# Side-chain swaps in a nanobody against a Flavobacteriales T9SS domain

The starting design is a 125-residue nanobody set against the edge of a target strand. The target is a T9SS C-terminal target domain-containing protein from Flavobacteriales, possibly just one domain of it. Nothing here is measured in a lab: every structure and outcome is a computed prediction.

Target sequence: MFCRVDLSIYPNPVFEFLHVSVSNDVIGESYQIVNQLGQVVLTGKIDNKNLILDLANIEKGIYILEVQTVKKELFKIL

Starting nanobody: QVQLQESGGGLVQAGGSLRLSCAASGGTSSINLMGWFRQAPGKEREFVAASRWRGDSTYYADSVRGRFTISRDNAKNTVYLEMNSLKPEDTAVYYCAAITSPGGNITTPSRYDFWGQGTQVTVSS

Predicted complex (target, then binder):
């Protein structure tokens, strides 16, 4: 009820740049992007409420963005 | 090694416009993405806008979307930031920065490999 973790991403599907919006309470935490095999293909720190992730080096396919291991967003890279 | 030099800063009244330039030299063929950041007094450096060096992709921070336009002239190795409808809150030192390999969070200052020295923009009310 009190501590709310919001995670939203756009666009989905995404070509190159993924916008990630998070709540203030995860600033300082880590994020990761995981492929269908469970392999981490990108990781980093959440240093503000809005991130713009450059996905140009990541192969096309289905991925999951994970924050605090409990907030997950499924997305597709074209 | 890539070197970046900003110009075009100055004093402008609220509602006014400025165009910043960032001239790149040295190793410019290695640049993948160019970005603009700004730092207001007492605040952390914040992302403003970015443009793919070769390609049409651009991205803007929400606070400047619709007011600022990033563009480039690859023949002159220069990226521009056209700033319109300026507000006192836009007052900051503006920095140009470059990424030489793709990937990562382009809003993170530490992601950028090369930085200019900054140009002051002051918007009076």
């Amino acid at each position: 009820m009190f501590c709310r973790v919001d995670l939203s991403i756009y666009p989905n599907p995404v070509f190159e740049f993924l916008h990630v919006s998070v709540s203030n309470d995860v600033i300082g935490e880590s994020y990761q992007i995981v492929n269908q095999l469970g392999q981490v293909v990108l990781t980093g720190k959440i240093d503000n409420k809005n991130l713009i992730l450059d996905l140009a080096n990541i192969e096309k396919g289905i991925y999951i963005l994970e924050v605090q291991t409990v907030k997950k967003e499924l997305f597709k890279i074209l | 090694q890539v070197q970046l030099q900003e110009s075009g800063g100055g004093l402008v009244q609220a509602g006014g416009s400025l165009r910043l330039s960032c001239a790149a030299s040295g190793g410019t063929s290695s640049i993948n993405l160019m970005g603009w950041f700004r730092q207001a007094p007492g605040k952390e450096r914040e992302f403003v806008a970015a443009s793919r060096w070769r390609g049409d992709s651009t991205y803007y921070a929400d606070s400047v979307r619709g007011r600022f336009t990033i563009s480039r002239d690859n023949a002159k190795n220069t990226v521009y930031l056209e700033m319109n409808s300026l507000k006192p809150e836009d007052t900051a030192v503006y920095y140009c920065a470059a990424i030489t390999s793709p990937g990562g969070n382009i809003t993170t200052p530490s992601r950028y490999d090369f930085w200019g020295q900054g140009t002051q923009v002051t918007v009076s009310s």

Numbering is sequential along each chain and follows no antibody scheme.

In CDR3, the binder's Gly104 and Ile106 pair backbone to backbone with the target's Asp54 and Ile52, while Thr108 hydrogen-bonds to the target's Asp47. The binder's Leu33, Arg52, Ser57, Tyr59 and Ile106 gather around the target's Phe17. Arg52 also forms salt bridges with the target's Glu16 and Asp54.

Each trial alters the running best, and every swap is in the binder.

## Trial 1: Asn32Glu and Leu33Tyr

Introduced into this binder, Asn32Glu and Leu33Tyr are a large setback for predicted binding. In CDR1, Asn32 grazes the target's Asp54 and Leu33 rests on its Phe17, but the variant has no reliable placement. Glutamate may repel Asp54, or tyrosine may be too bulky.

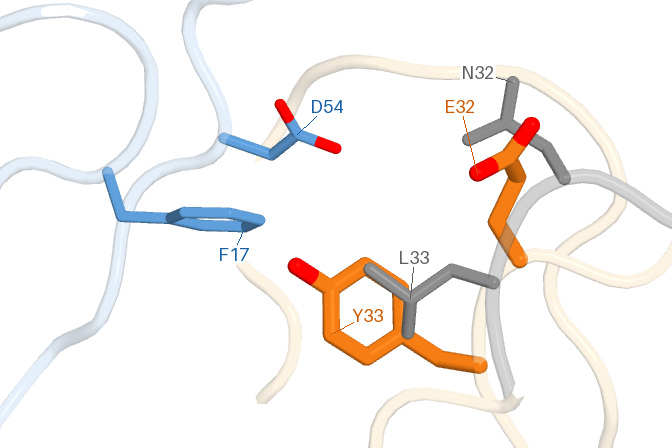
Leu33Tyr and Asn32Glu near the target's Phe17 and Asp54, with old side chains gray, new ones orange and target residues blue. The close-ups each come from a single predicted structure, whose polar contacts are dashed; a bond that most other predictions lack is treated as absent in the text.

## Trial 2: Thr108Asn

Here's what Thr108Asn does to this binder: it leaves predicted affinity about unchanged. Both small, neutral side chains hydrogen-bond to the target's Asp47, which probably makes them interchangeable. Thr108 stays.

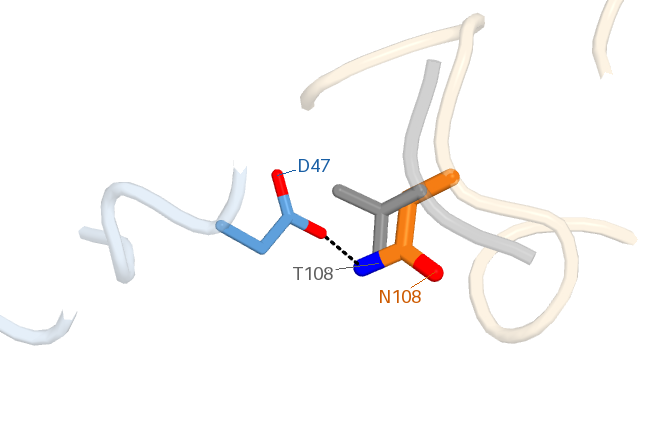
Thr108Asn with the target's Asp47.

## Trial 3: Tyr59Phe and Gly103Ser

For Tyr59Phe with Gly103Ser, the computed effect on binding is roughly neutral. In CDR2, Phe59 lies against the target's Phe17 and Ile52 as tyrosine does, suggesting the hydroxyl is dispensable. Ser103 loses glycine's backbone hydrogen bond to the target's Asp54, and the binder's Ser57 loses its bond to the target's Glu16, without evident cost. Neither swap is kept.

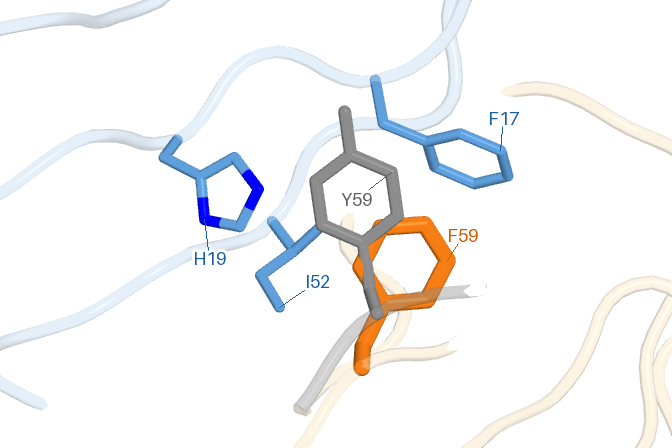
Tyr59Phe with the target's Phe17, His19 and Ile52.

## Trial 4: Leu33Ile

According to the prediction, the Leu33Ile variant binds the target better than the running best. Isoleucine meets the target's Phe17 just as leucine does, and the binder's Gly103 loses its bond to the target's Asp54, so the contacts do not explain the gain. Branching nearer the backbone may fit this spot better. Ile33 is carried forward.

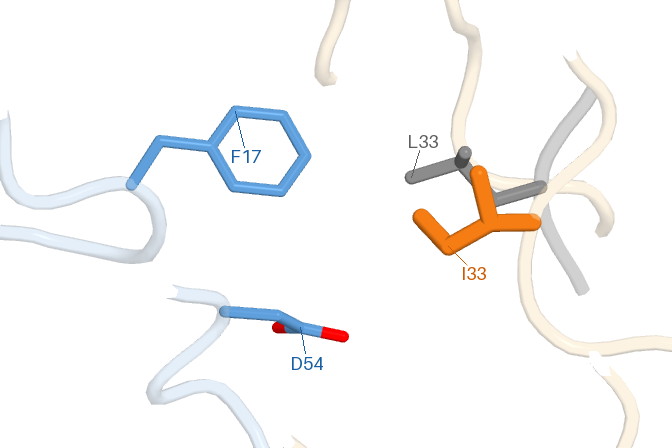
Leu33Ile with the target's Phe17 and Asp54.

## Trial 5: Arg52Gly and Asn105Lys

With Arg52Gly and Asn105Lys included, the binder is expected to fall far behind the running best. No dependable complex emerges. Glycine cannot make arginine's salt bridges to the target's Glu16 and Asp54. Lysine replaces a compact asparagine that sits against the target's Leu51 and hydrogen-bonds to its Ile52 backbone. Either loss could be responsible.

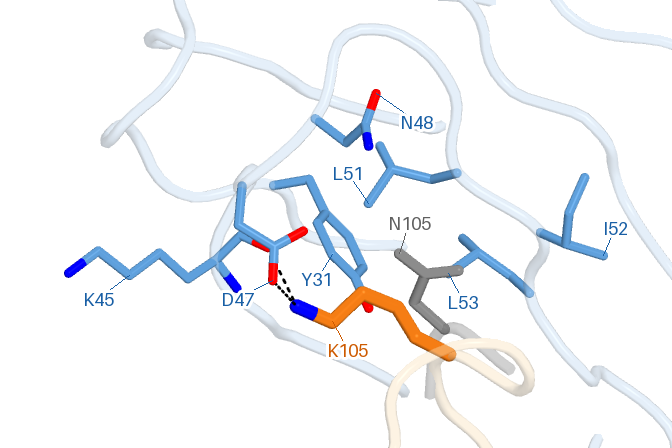
Asn105Lys near the target's Tyr31, Lys45, Leu51 and Ile52.

## Trial 6: Ile106Val and Thr108Asp

Together, Ile106Val and Thr108Asp are a setback for modelled binding. Val106 keeps the backbone pairing with the target's Ile52 but no longer reaches its Phe17. Asp108 makes a backbone hydrogen bond to the target's Asp47, yet brings like charges together. Lost packing and repulsion plausibly outweigh the contacts gained elsewhere, including a bond from the binder's Asn105 to the target's Lys45 backbone.

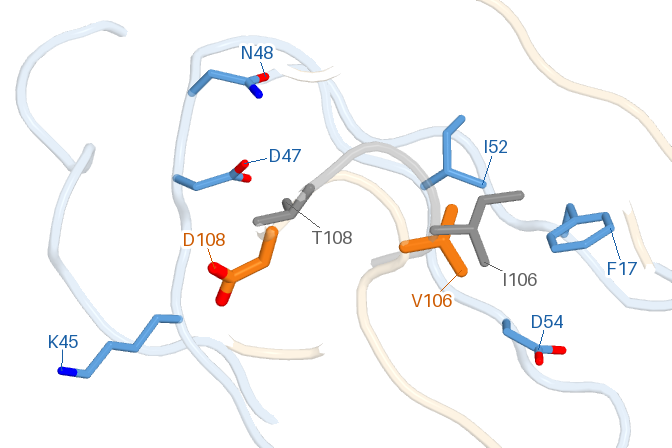
Ile106Val and Thr108Asp with the target's Phe17, Asp47 and Ile52.

## Trial 7: Arg52Tyr and Pro102Ser

Swapping in Arg52Tyr and Pro102Ser lowers predicted affinity. Tyr52 nestles among the target's Glu16, Phe17, Asp54 and Ala56, hydrogen-bonding to the Glu16 backbone and to Asp54, but the salt bridges are gone. Ser102 adds a hydrogen bond to the target's Asn57, which proline only leans on. The extra contacts may not compensate for losing a positive charge between acidic residues, though the loss of proline's rigidity could also matter.

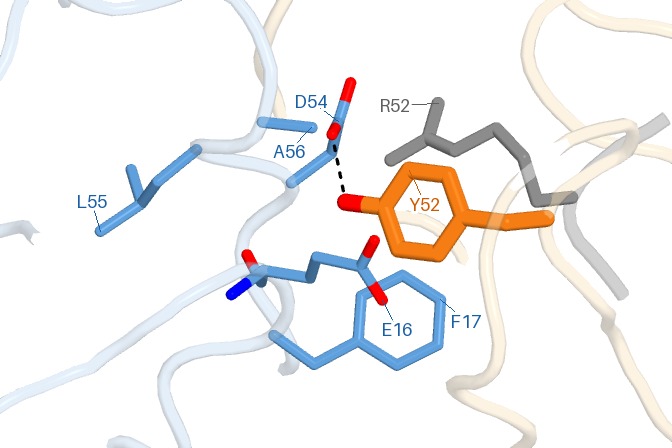
Arg52Tyr with the target's Glu16, Phe17, Asp54 and Ala56.

## Trial 8: Gly104Ala

For Gly104Ala, the computed effect on binding is unfavorable. The backbone pairing with the target's Asp54 survives, and the binder's Arg111 even gains a salt bridge to the target's Asp47, so the contacts leave the decline unexplained. This stretch may need glycine's flexibility or have little room for a methyl group.

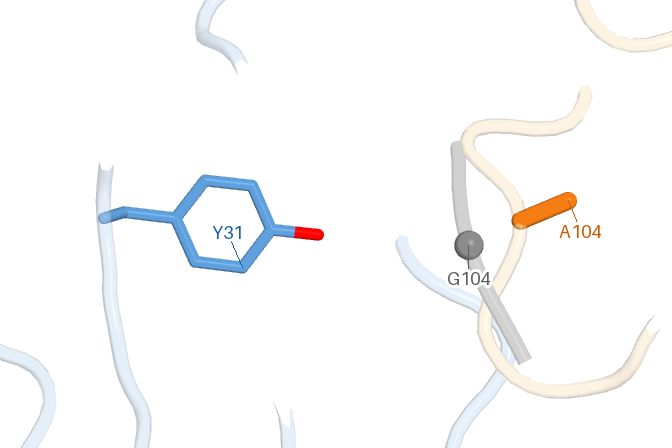
Gly104Ala with the target's Tyr31.

## Trial 9: Ile33Thr and Gly103Pro

The Ile33Thr and Gly103Pro variant is predicted to bind far worse than the running best, and its position on the target is uncertain. Threonine puts a hydroxyl where isoleucine offers hydrocarbon to the target's Phe17. Gly103 only brushes the target's Leu42 and Asp54, but proline could distort the neighboring backbone pairing.

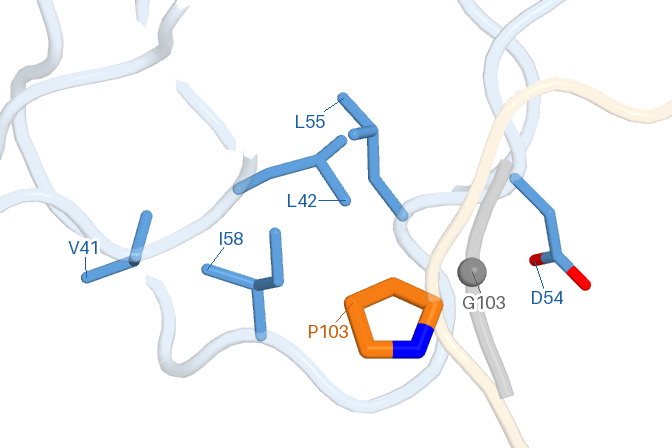
Gly103Pro near the target's Val41, Leu42 and Asp54.

## Trial 10: Ser57Phe and Asn105Arg

As long as Ser57Phe and Asn105Arg are included, the binder is expected to underperform the running best by a wide margin. It finds no convincing fit. Phenylalanine may crowd the spot where serine touches the target's Phe17 and hydrogen-bonds to its Glu16. Arginine, like lysine earlier, may be too long or too charged for asparagine's place against the target's Leu51.

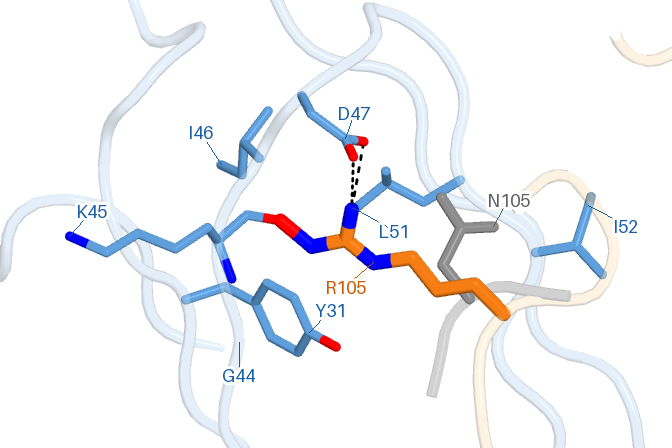
Asn105Arg near the target's Tyr31, Lys45, Asp47 and Leu51.

## Trial 11: Ile106Met and Thr108Phe

Introduced together, Ile106Met and Thr108Phe are a severe setback for predicted binding, leaving no trustworthy arrangement. Flexible methionine may not reproduce isoleucine's fit against the target's Phe17 and Ile52. A phenyl ring cannot replace threonine's hydroxyl as a partner for the target's Asp47.

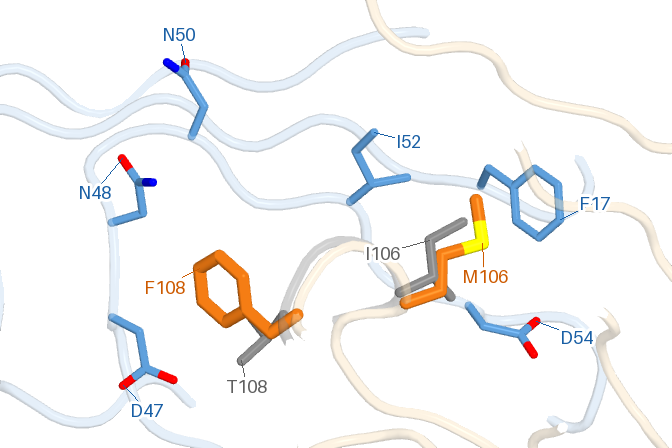
Ile106Met and Thr108Phe near the target's Phe17, Asp47 and Ile52.

## Trial 12: Pro102His and Pro109Leu

Here's what Pro102His and Pro109Leu do to this binder: they raise predicted affinity. His102 takes over proline's contact with the target's Asn57, position 109 has no consistent target contact either way, and the binder's Ile33 now also touches the target's Asp54. These modest changes offer little explanation. Replacing the prolines may let CDR3 settle differently, but neither swap can be credited alone. Both are carried forward.

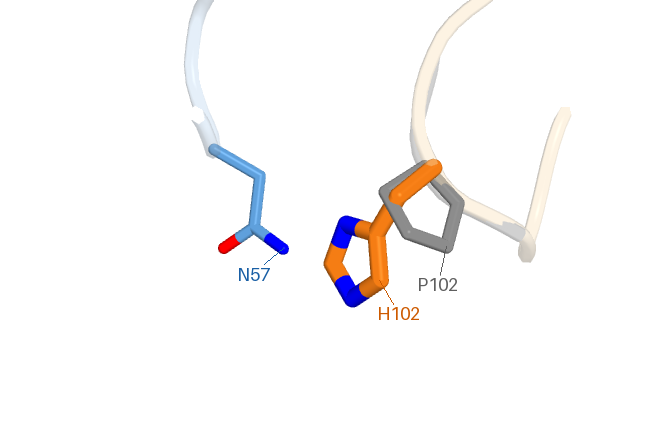
Pro102His with the target's Asn57.

## Trial 13: Ser57Lys and Ile106Leu

For Ser57Lys with Ile106Leu, the computed effect on binding is strongly unfavorable, and the binding mode is unresolved. Lysine's charge would seem to suit the target's Glu16, but its length may not fit serine's place. Leucine moves isoleucine's branch point, which could disturb packing against the target's Phe17 and Ile52.

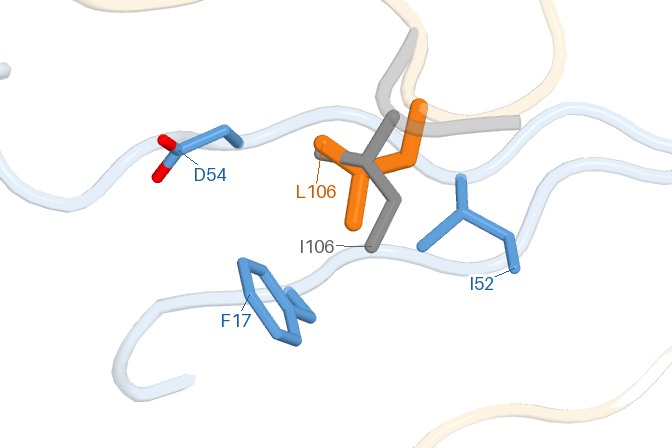
Ile106Leu near the target's Phe17, Ile52 and Asp54.

## Trial 14: Thr108Asn

According to the prediction, Thr108Asn in this newer background binds about as well as the running best. Asparagine retains both the packing and the hydrogen bond with the target's Asp47, again suggesting that either neutral polar residue serves. Thr108 stays.

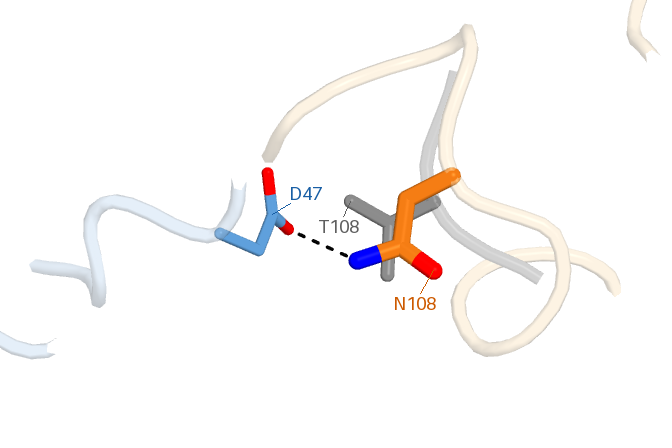
Thr108Asn beside the target's Asp47.

## Trial 15: Ser57Asn and Thr58Ile

With Ser57Asn and Thr58Ile included, the binder is expected to trail the running best. Asn57 still touches the target's Glu16 and Phe17 but lacks serine's hydrogen bond to Glu16. Position 58 only skims Phe17 before and after. Since that bond disappears without evident cost in trial 3, asparagine's larger size or the isoleucine may also contribute.

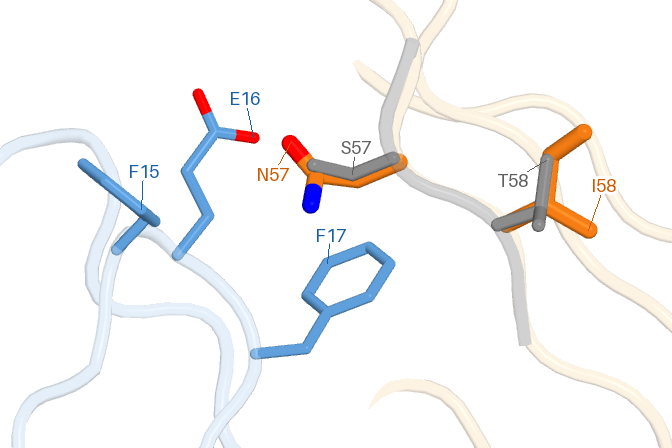
Ser57Asn and Thr58Ile with the target's Phe15, Glu16 and Phe17.

## Trial 16: Arg52Phe and Ser57Glu

As a pair, Arg52Phe and Ser57Glu are a major setback for modelled binding. No credible docking results. Phenylalanine removes the charge that bridges the target's Glu16 and Asp54, while glutamate adds a negative charge beside Glu16. Both changes probably suit this acidic patch poorly.

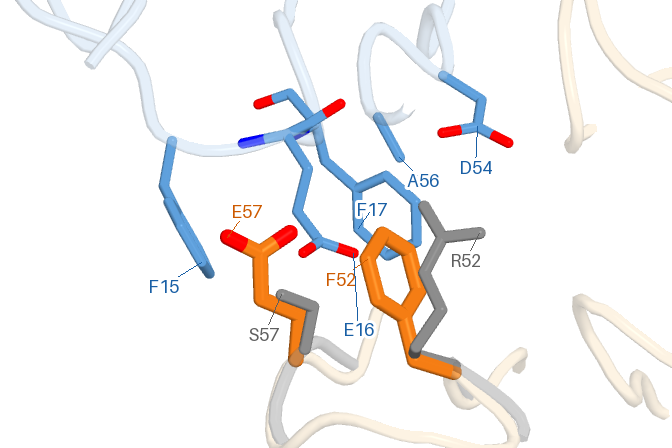
Arg52Phe and Ser57Glu, laid onto the earlier design's pose, near the target's Glu16, Phe17 and Asp54.

## Trial 17: Gly104Asn and Ile106Tyr

Swapping in Gly104Asn and Ile106Tyr sharply lowers predicted affinity, and the binder cannot be placed with confidence. Both swaps enlarge residues whose backbones pair with the target's Asp54 and Ile52. The added bulk may hold the strands apart, which fits the cost of even alanine at position 104.

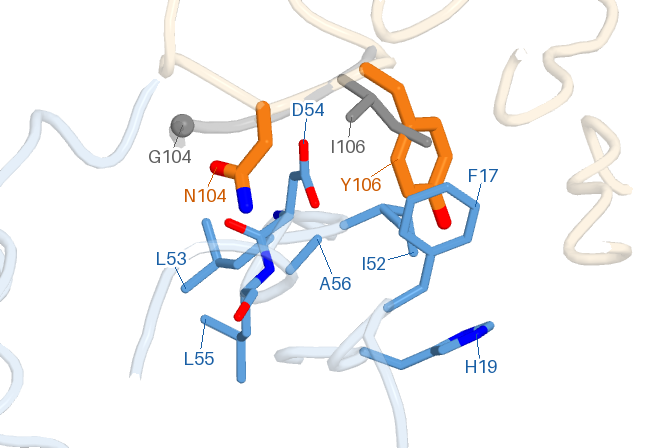
Gly104Asn and Ile106Tyr, laid onto the earlier design's pose, near the target's Phe17, Ile52 and Asp54.

## Trial 18: Thr58Val and Tyr59Thr

For Thr58Val with Tyr59Thr, the computed effect on binding is favorable. Val58, like threonine, hardly meets the target's Phe17. In the running best, Tyr59 lies against the target's His19 and Ile52, whereas Thr59 hydrogen-bonds to His19 and packs against Phe17 and Ile52.

The binder's framework also joins in, with Phe47 touching the target's Ile52 and Asp62 hydrogen-bonding to its Tyr10. The binder's Arg52 gains contact with Phe17 too. A smaller residue at 59 may let this face approach more closely, though the swaps are not tested separately. Both are kept.

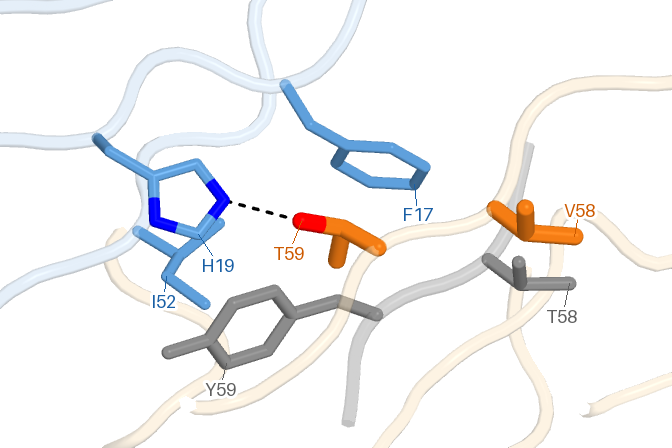
Tyr59Thr and Thr58Val with the target's Phe17, His19 and Ile52.

## The final design

The best design overall carries Leu33Ile, Thr58Val, Tyr59Thr, Pro102His and Pro109Leu. It is predicted to bind far better than the start, with a confidently modelled interface.

Final nanobody: QVQLQESGGGLVQAGGSLRLSCAASGGTSSINIMGWFRQAPGKEREFVAASRWRGDSVTYADSVRGRFTISRDNAKNTVYLEMNSLKPEDTAVYYCAAITSHGGNITTLSRYDFWGQGTQVTVSS

In this complex, the binder's His102 hydrogen-bonds to the target's Asn57, and its framework Arg65 to the target's Tyr10 and His19.

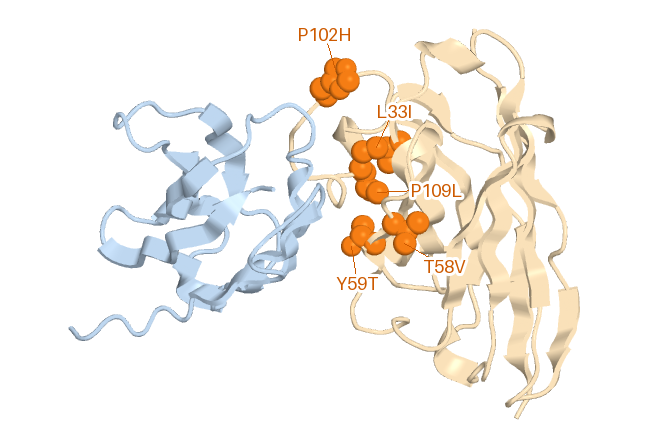
The whole final complex, target pale blue and binder pale orange, with side chains that differ from the start as orange spheres.

## What this target wants from a binder

The predictions favor a CDR3 that pairs its backbone with the target's Ile52 and Asp54. In the binder, that stretch does best with glycine at 104, compact asparagine at 105 and isoleucine at 106. Around the target's Phe17, they favor isoleucine at binder position 33 and threonine at 59, the latter alongside Val58 and within reach of the target's His19. Histidine at 102, facing the target's Asn57, is favored together with leucine at 109.

For the target's acidic residues, the predictions favor the binder's Arg52 between Glu16 and Asp54, small Ser57 beside Glu16, and neutral threonine or asparagine at 108 against Asp47.

They disfavor acidic side chains near these carboxylates, extra bulk at binder positions 57 and 104 to 106, proline at 103 and the loss of Arg52. Apart from Gly104Ala, these warnings rest on paired swaps, so the blame for any single position remains an inference.